Reshaping a minibinder against alpha-ketoglutarate decarboxylase

At the very end of the target chain sat a phenylalanine, offering both a backbone to pair with and a ring to lean against. The target was a Flavobacteriaceae alpha-ketoglutarate decarboxylase, possibly just one domain of it.

Here is its sequence: MKLHLSNKRHFLLFLSFMGSAFMSCFSQGYGSQNPFWSQVRFGGSFGIGFGNNVVNIVASPSAIYQFNDQFALGSNLSFNYAKFGDSRFTAYGAGVLAYYNPIRSLQFSSEFEQLRVLRSYGNDFPDLQDNYWLPVLFLGVGYTSGPVTFGIRYDVLYDEGKSIYADPWMPFIRVFF

And here is the starting 63-residue minibinder: MKNLSPEERKEARDEIFRRLRLVPNGELLGRPPVHIEAHFDPDNKEKAIEFYSFILLIQLSQV

Here is the predicted structure of the unmutated complex.
């Protein structure tokens, strides 16, 4: 059993690469008249889910670049923790985001995430821990009214055995200020 | 300590998810989370703080 230590180097390299990409974006003359930053939005999402013996905490910081009135690209980091009675998982990773409004009231979205999932299966399987990669690709459609878009996204890579979600679809609210 | 094959791992996950979905607590894996996200211009940092504070208060009040 020597697999879990070998991934630490790859994770650190991934973080260094993502950090270098962000630093390159920030090194372009902050405090001057740089039009690049007028097209960038920072933000993200968080969520709390609860029920009897269920806790779920999600946090995903993001940055997006608005190319024009119709199209934006971005990236995010993702963290997801859930506990279901005696079992739990932690998922983390990074992703890329694309948003397209063919008309002002209609938005399509594509959100790809590559997550590392760590699971503990509870007292029925006390020595069982699982550690795997989970790709997620949400395709979404929403109605845009003013700064707000609401709609539904669907994970087209959904695998009931591996997914951290109970269902492949998820309603959303997306706000641009 | 036992290494499980990929298929044995999948079976264990499937069994746990099946139990969670069939028992009362499992059927209510919590309300389906609504994905809420916001994207702010850097000039709107105060609005961002207000937005996330408001969302947190709403989520905490639902307990």
């Amino acid at each position: 059993m020597k697999l879990h230590l070998s991934n630490k180097r790859h994770f650190l390299l991934f973080l260094s690469f993502m950090g270098s990409a962000f630093m390159s974006c920030f090194s372009q003359g902050y405090g001057s008249q740089n039009p690049f930053w007028s097209q960038v939005r920072f933000g993200g999402s968080f969520g709390i889910g609860f029920g009897n013996n269920v806790v779920n905490i999600v946090a995903s910081p993001s940055a997006i670049y608005q190319f024009n009135d119709q199209f934006a690209l971005g990236s995010n980091l993702s963290f997801n923790y859930a506990k279901f009675g005696d079992s739990r998982f932690t998922a983390y990773g990074a992703g890329v985001l694309a948003y397209y409004n063919p008309i002002r009231s209609l938005q399509f979205s594509s959100e790809f995430e590559q997550l590392r999932v760590l699971r503990s299966y509870g007292n029925d399987f006390p020595d069982l821990q699982d550690n795997y990669w989970l790709p997620v690709l949400f395709l979404g459609v929403g109605y845009t009214s003013g700064p707000v878009t609401f709609g539904i996204r669907y994970d087209v890579l959904y695998d009931e055995g591996k997914s951290i979600y109970a269902d492949p679809w998820m309603p959303f609210i997306r706000v641009f200020f | 300590m036992k290494n499980l094959s990929p298929e044995e791992r999948k079976e264990a996950r499937d069994e746990i998810f099946r139990r969670l979905r069939l028992v009362p607590n499992g059927e209510l894996l919590g309300r389906p989370p609504v994905h809420i996200e916001a994207h702010f211009d850097p000039d709107n940092k105060e609005k961002a703080i207000e937005f996330y504070s408001f969302i947190l208060l709403i989520q905490l009040s639902q307990v």

The binder's strand ran between two target strands, one around G44 and the other ending in that phenylalanine, F177. Its first helix lay against target Y121, its second against target F46 and V175. All structures and outcomes here came from computation, and none was confirmed by experiment. Substitutions always belong to the binder, and each variant faced the incumbent, the best design so far.

The first variant, N3→H with N44→R, was predicted to be tolerated, and the starting design stayed. Position 3 made no lasting contact either way. Arginine 44 rested on target F177, which asparagine had only grazed, but the binder shifted and its R9 lost a salt bridge to target D130.

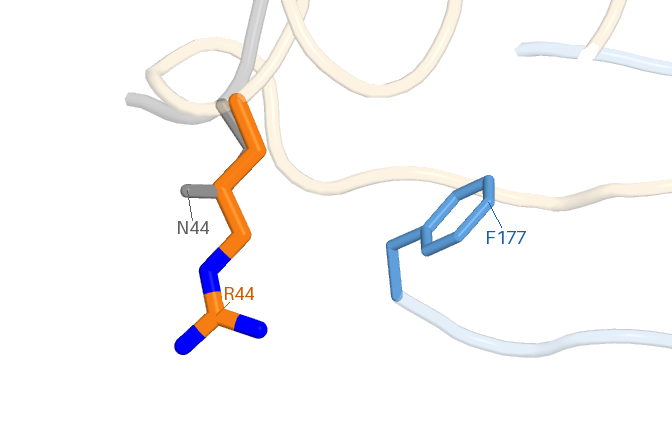
N44→R beside target F177, with the old side chain gray, the new one orange and the target blue. These views use one predicted model apiece and draw its polar contacts as dashes; some don't hold up in repeat predictions, and the text doesn't count them.

Next, R9→W, E11→R, R13→E and E37→D were together predicted to strengthen binding, giving a new incumbent. The pose moved. In the first helix, position 9 traded target D130 for hydrophobic L128, position 11 brushed target F125, and position 13 lost its contacts. On the strand, the shorter aspartate kept the salt bridge to target R174 but lost the hydrogen bond to Y99. No single substitution could be credited.

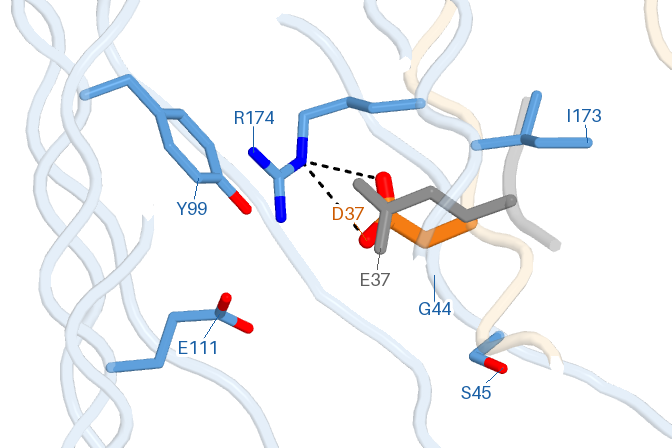
E37→D among target S45, Y99, E111 and R174.

The combination of L20→F, F40→M, N44→L and F51→W was predicted to be severely damaging. Binder L20 had touched target R119, while F40 and F51 had both leaned on target F177. The variant could not be placed reliably, so the cause remained unclear.

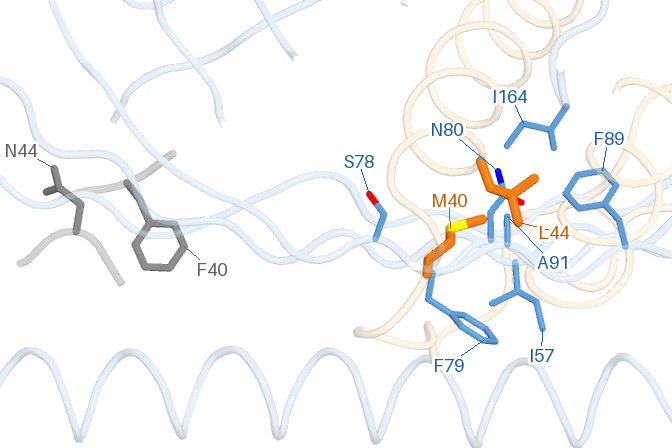
F40→M and N44→L, laid onto the earlier pose, with target I57, F79 and F89.

With P24→A alone, the design was predicted to bind far better and became the incumbent. Proline had touched target N56 and A82, whereas alanine met F89. Along the same helix, binder E13 gained a salt bridge to target R119 and a hydrogen bond to Y121. Proline lacks the amide hydrogen a helix uses, so removing it plausibly let the whole helix settle.

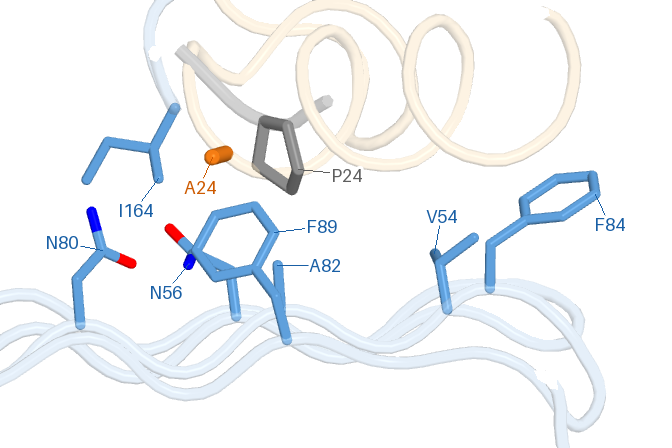
P24→A near target N56, A82 and F89.

In the second helix, F51→I with Y52→A was predicted to weaken binding greatly. Isoleucine kept target F177 but lost V175. Alanine gave up both the tyrosine's hydrogen bond to the target G44 backbone and its contact with F46. The smaller side chains probably left this hydrophobic surface poorly covered.

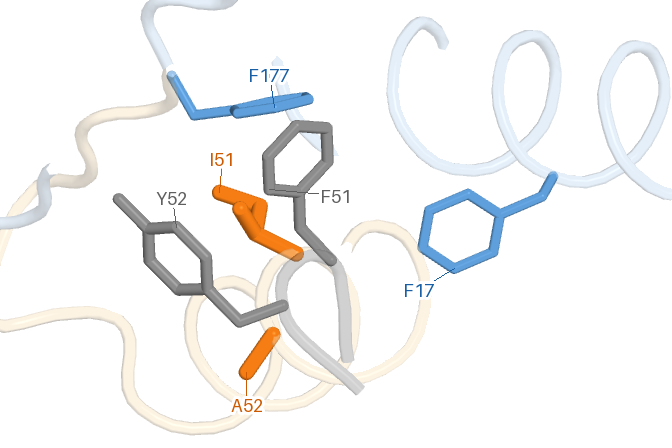
F51→I and Y52→A with target F17 and F177, the old binder laid onto the new pose.

Then came R21→Q, L29→T, P33→G and L60→S, a variant predicted to bind far worse. Binder R21 had lain along target I164 to A166, P33 had skimmed target P171, and both leucines had touched target F50. Lost hydrophobic surface or a looser loop might have been responsible, but no dependable pose emerged.

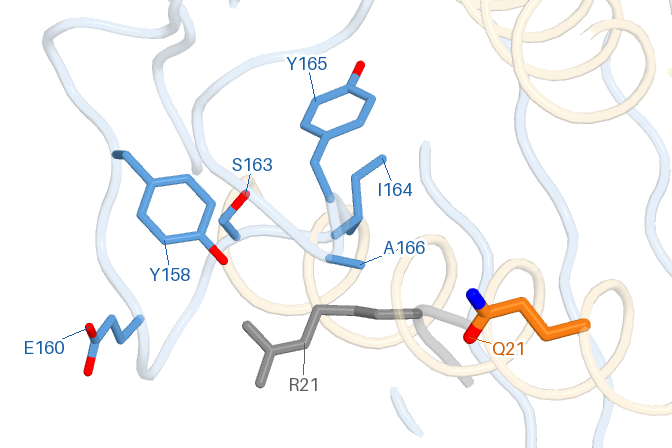
R21→Q, laid onto the earlier pose, near target E160, I164, Y165 and A166.

The loop substitution L29→V was predicted to be damaging. Valine touched the same target residues, G49, F50 and V54, so the local contacts did not explain it. Farther away, binder E13 lost its bonds to target R119 and Y121.

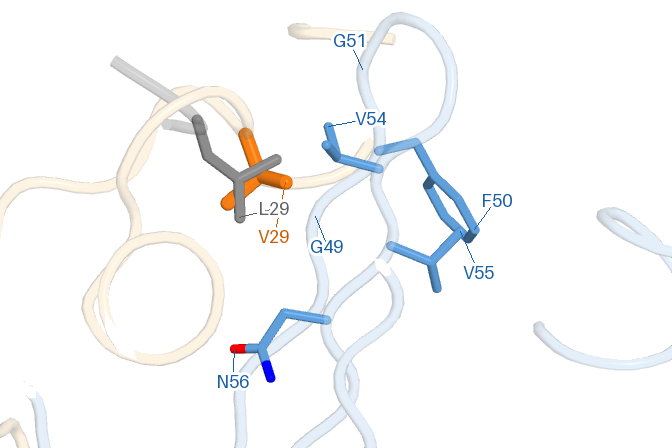
L29→V beside target G49, F50 and V54.

Together, E13→S, F17→N, L20→E and V63→L were predicted to weaken binding. Serine lost the salt bridge to target R119, and asparagine reached R119 but abandoned F89 and G161 to S163. Glutamate 20 formed its own bridge to target R119 while losing K83 and F84. Position 63 stayed marginal. New polar bonds apparently did not repay the lost packing.

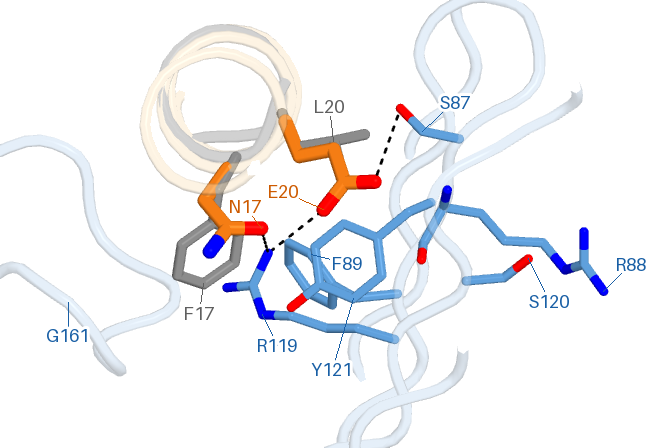
L20→E and F17→N among target S87, R88, F89 and R119.

For F17→Y, L20→Y, L28→V and A38→S, the prediction was much weaker binding. Tyrosine 17 bonded to the target E160 backbone but left F89 and R119. Tyrosine 20 touched those two but lost target K83, S87 and R88. Position 28 moved from target F84 to V54, while serine 38 preserved the strand pairing. The larger side chains may have unseated the first helix.

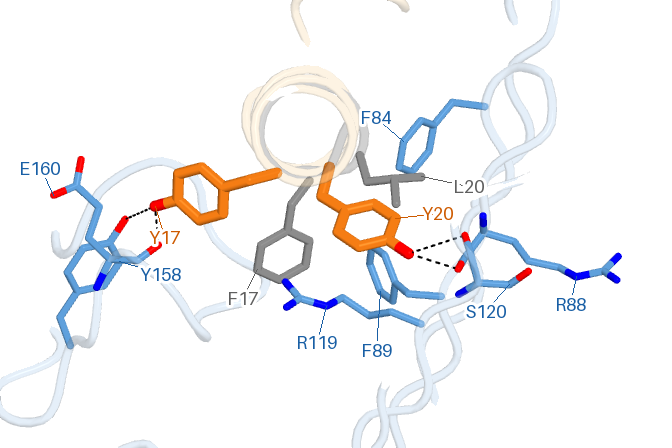
F17→Y and L20→Y with target F84, F89, R119 and E160.

Near the binder's amino terminus, K2→S was predicted to be neutral and was not kept. Neither side chain held on to the target.

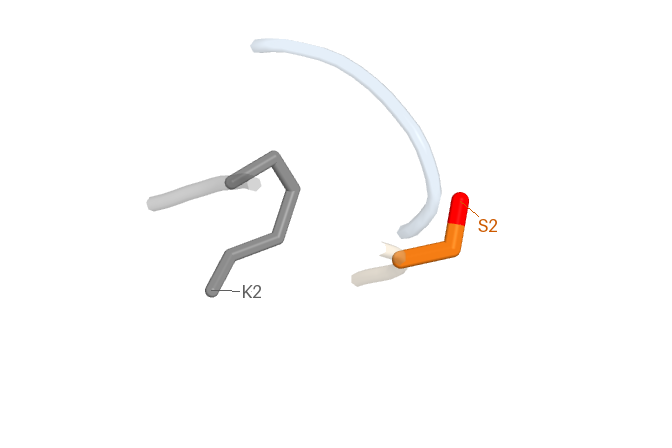
K2→S, the old binder laid onto the new pose, with no target residue close enough to draw.

The pair E13→R and D41→N was predicted to be advantageous and was carried forward. The restored arginine lay against target Y121 and L128, giving up the R119 salt bridge. Just past the strand, where aspartate had made only glancing contact, asparagine hydrogen-bonded to the backbones of target W37, S38 and V40, and its own backbone paired with F177. An amide can donate hydrogen bonds where a carboxylate cannot, which may have contributed.

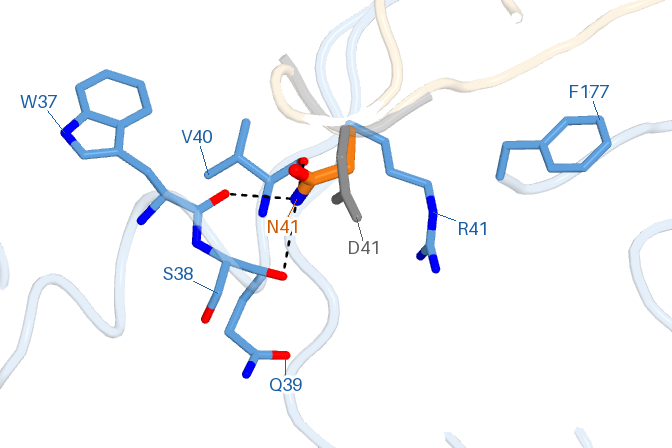
D41→N beside target W37, S38, V40 and F177.

A variant carrying R21→Q and N25→Y was predicted to bind better and took over as incumbent. Glutamine kept arginine's hydrogen bonds to the target E160 and S163 backbones and added a backbone pairing with A166. A helical turn later, asparagine had touched only target A166, while tyrosine also covered Y165, D167 and M170 and bonded to the W169 backbone. Together they seemed to fit this target loop more fully.

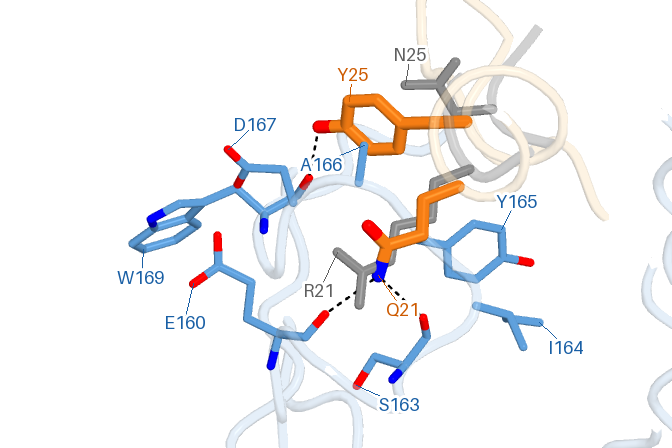
R21→Q and N25→Y along target E160, Y165, A166 and W169.

Combining V23→Y, H35→W, I36→F and P42→A was predicted to be highly damaging. Position 23 lost target V54, A82 and F84, and position 42 exchanged target F42 for Y30. The new rings on the strand touched more residues, but the histidine's hydrogen bond to target R153 disappeared. Added bulk apparently could not replace that fit.

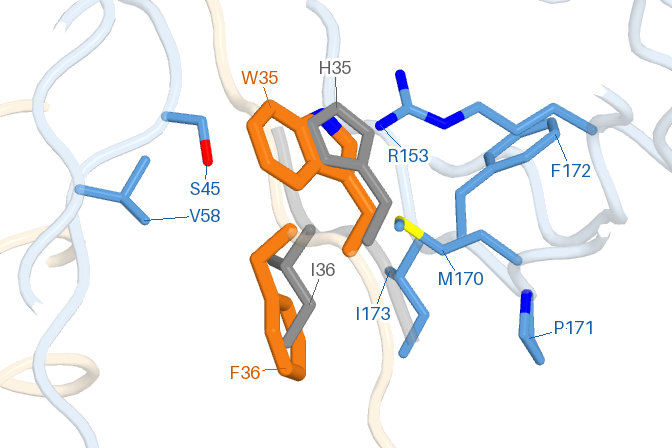
H35→W and I36→F among target S45, R153, F172 and I173.

By itself, Q21→S was predicted to weaken binding. Serine still touched target Y165 and A166 but lost I164 and the hydrogen bonds to E160, S163 and A166. It was probably too short to span a loop that both glutamine and arginine had reached across.

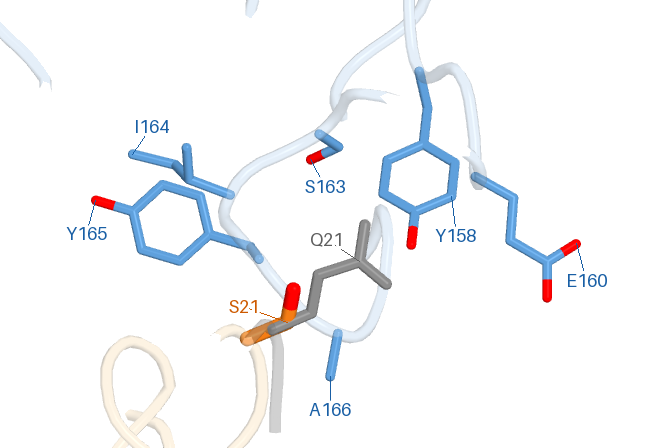
Q21→S near target E160, S163, Y165 and A166.

Swapping one basic side chain for another, R13→K, was predicted to be tolerated, leaving the incumbent in place. Lysine kept target Y121 and L128 and added a salt bridge to D130, without evident benefit.

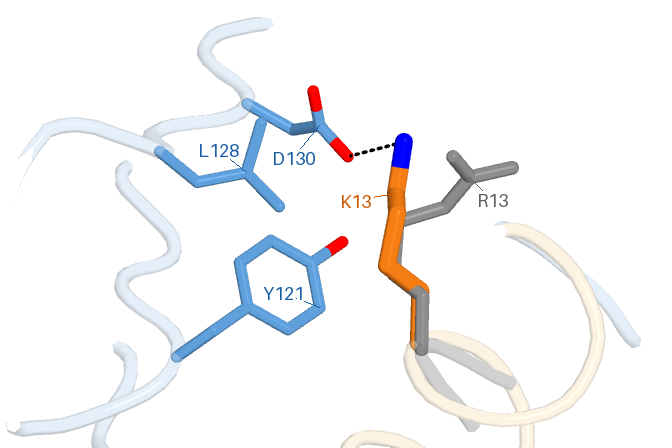
R13→K with target Y121, L128 and D130.

N41→H was predicted to leave binding about the same and was not adopted. Histidine lost the hydrogen bonds to target W37 and V40 but kept those to S38 and F177, which apparently sufficed.

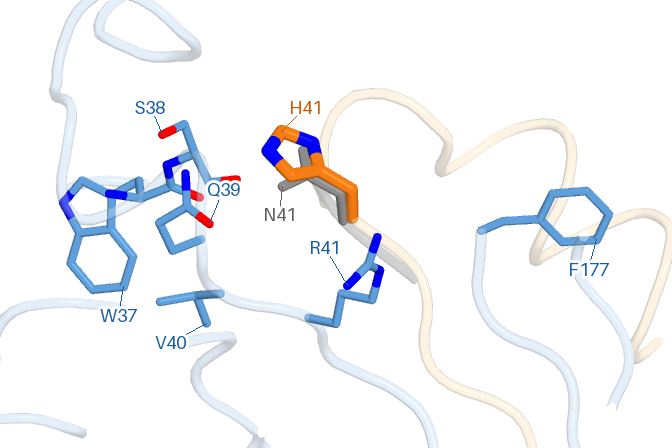
N41→H beside target W37, S38, V40 and F177.

The best design overall therefore carried R9→W, E11→R, R21→Q, P24→A, N25→Y, E37→D and D41→N, and was predicted to bind far better than the start, with a confidently modelled interface.

Its sequence was: MKNLSPEEWKRARDEIFRRLQLVAYGELLGRPPVHIDAHFNPDNKEKAIEFYSFILLIQLSQV

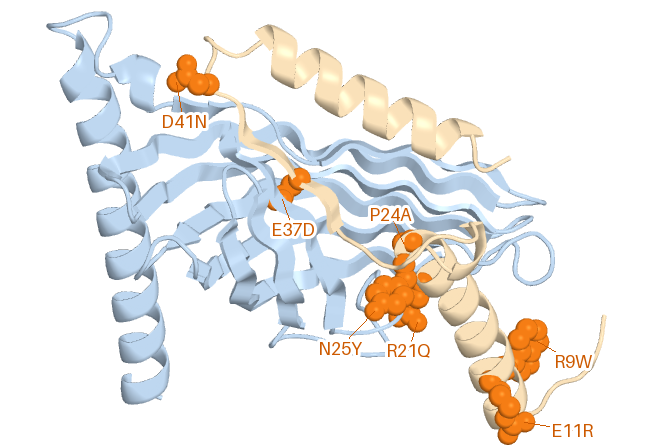
The whole final complex, with the target pale blue, the binder pale orange and side chains differing from the start as orange spheres.

So what did this target want? The predictions favored a binder strand paired on both sides, with H35 bonded to target R153 and an acid at 37 facing target R174. Just beyond it, asparagine or histidine suited position 41. In the first helix they favored alanine over proline at 24, the clearest single gain, and a long hydrogen-bond donor at 21. Arginine and lysine served equally at 13, and leucine beat valine at loop position 29.

On the less certain evidence of grouped substitutions, they also favored binder F17, L20 and V23 against the target face around F84, F89 and R119, tyrosine at 25, and aromatics at 51 and 52. They argued against trimming those rings, making 17 and 20 polar, or loading 23, 35 and 36 with bulky aromatics all at once.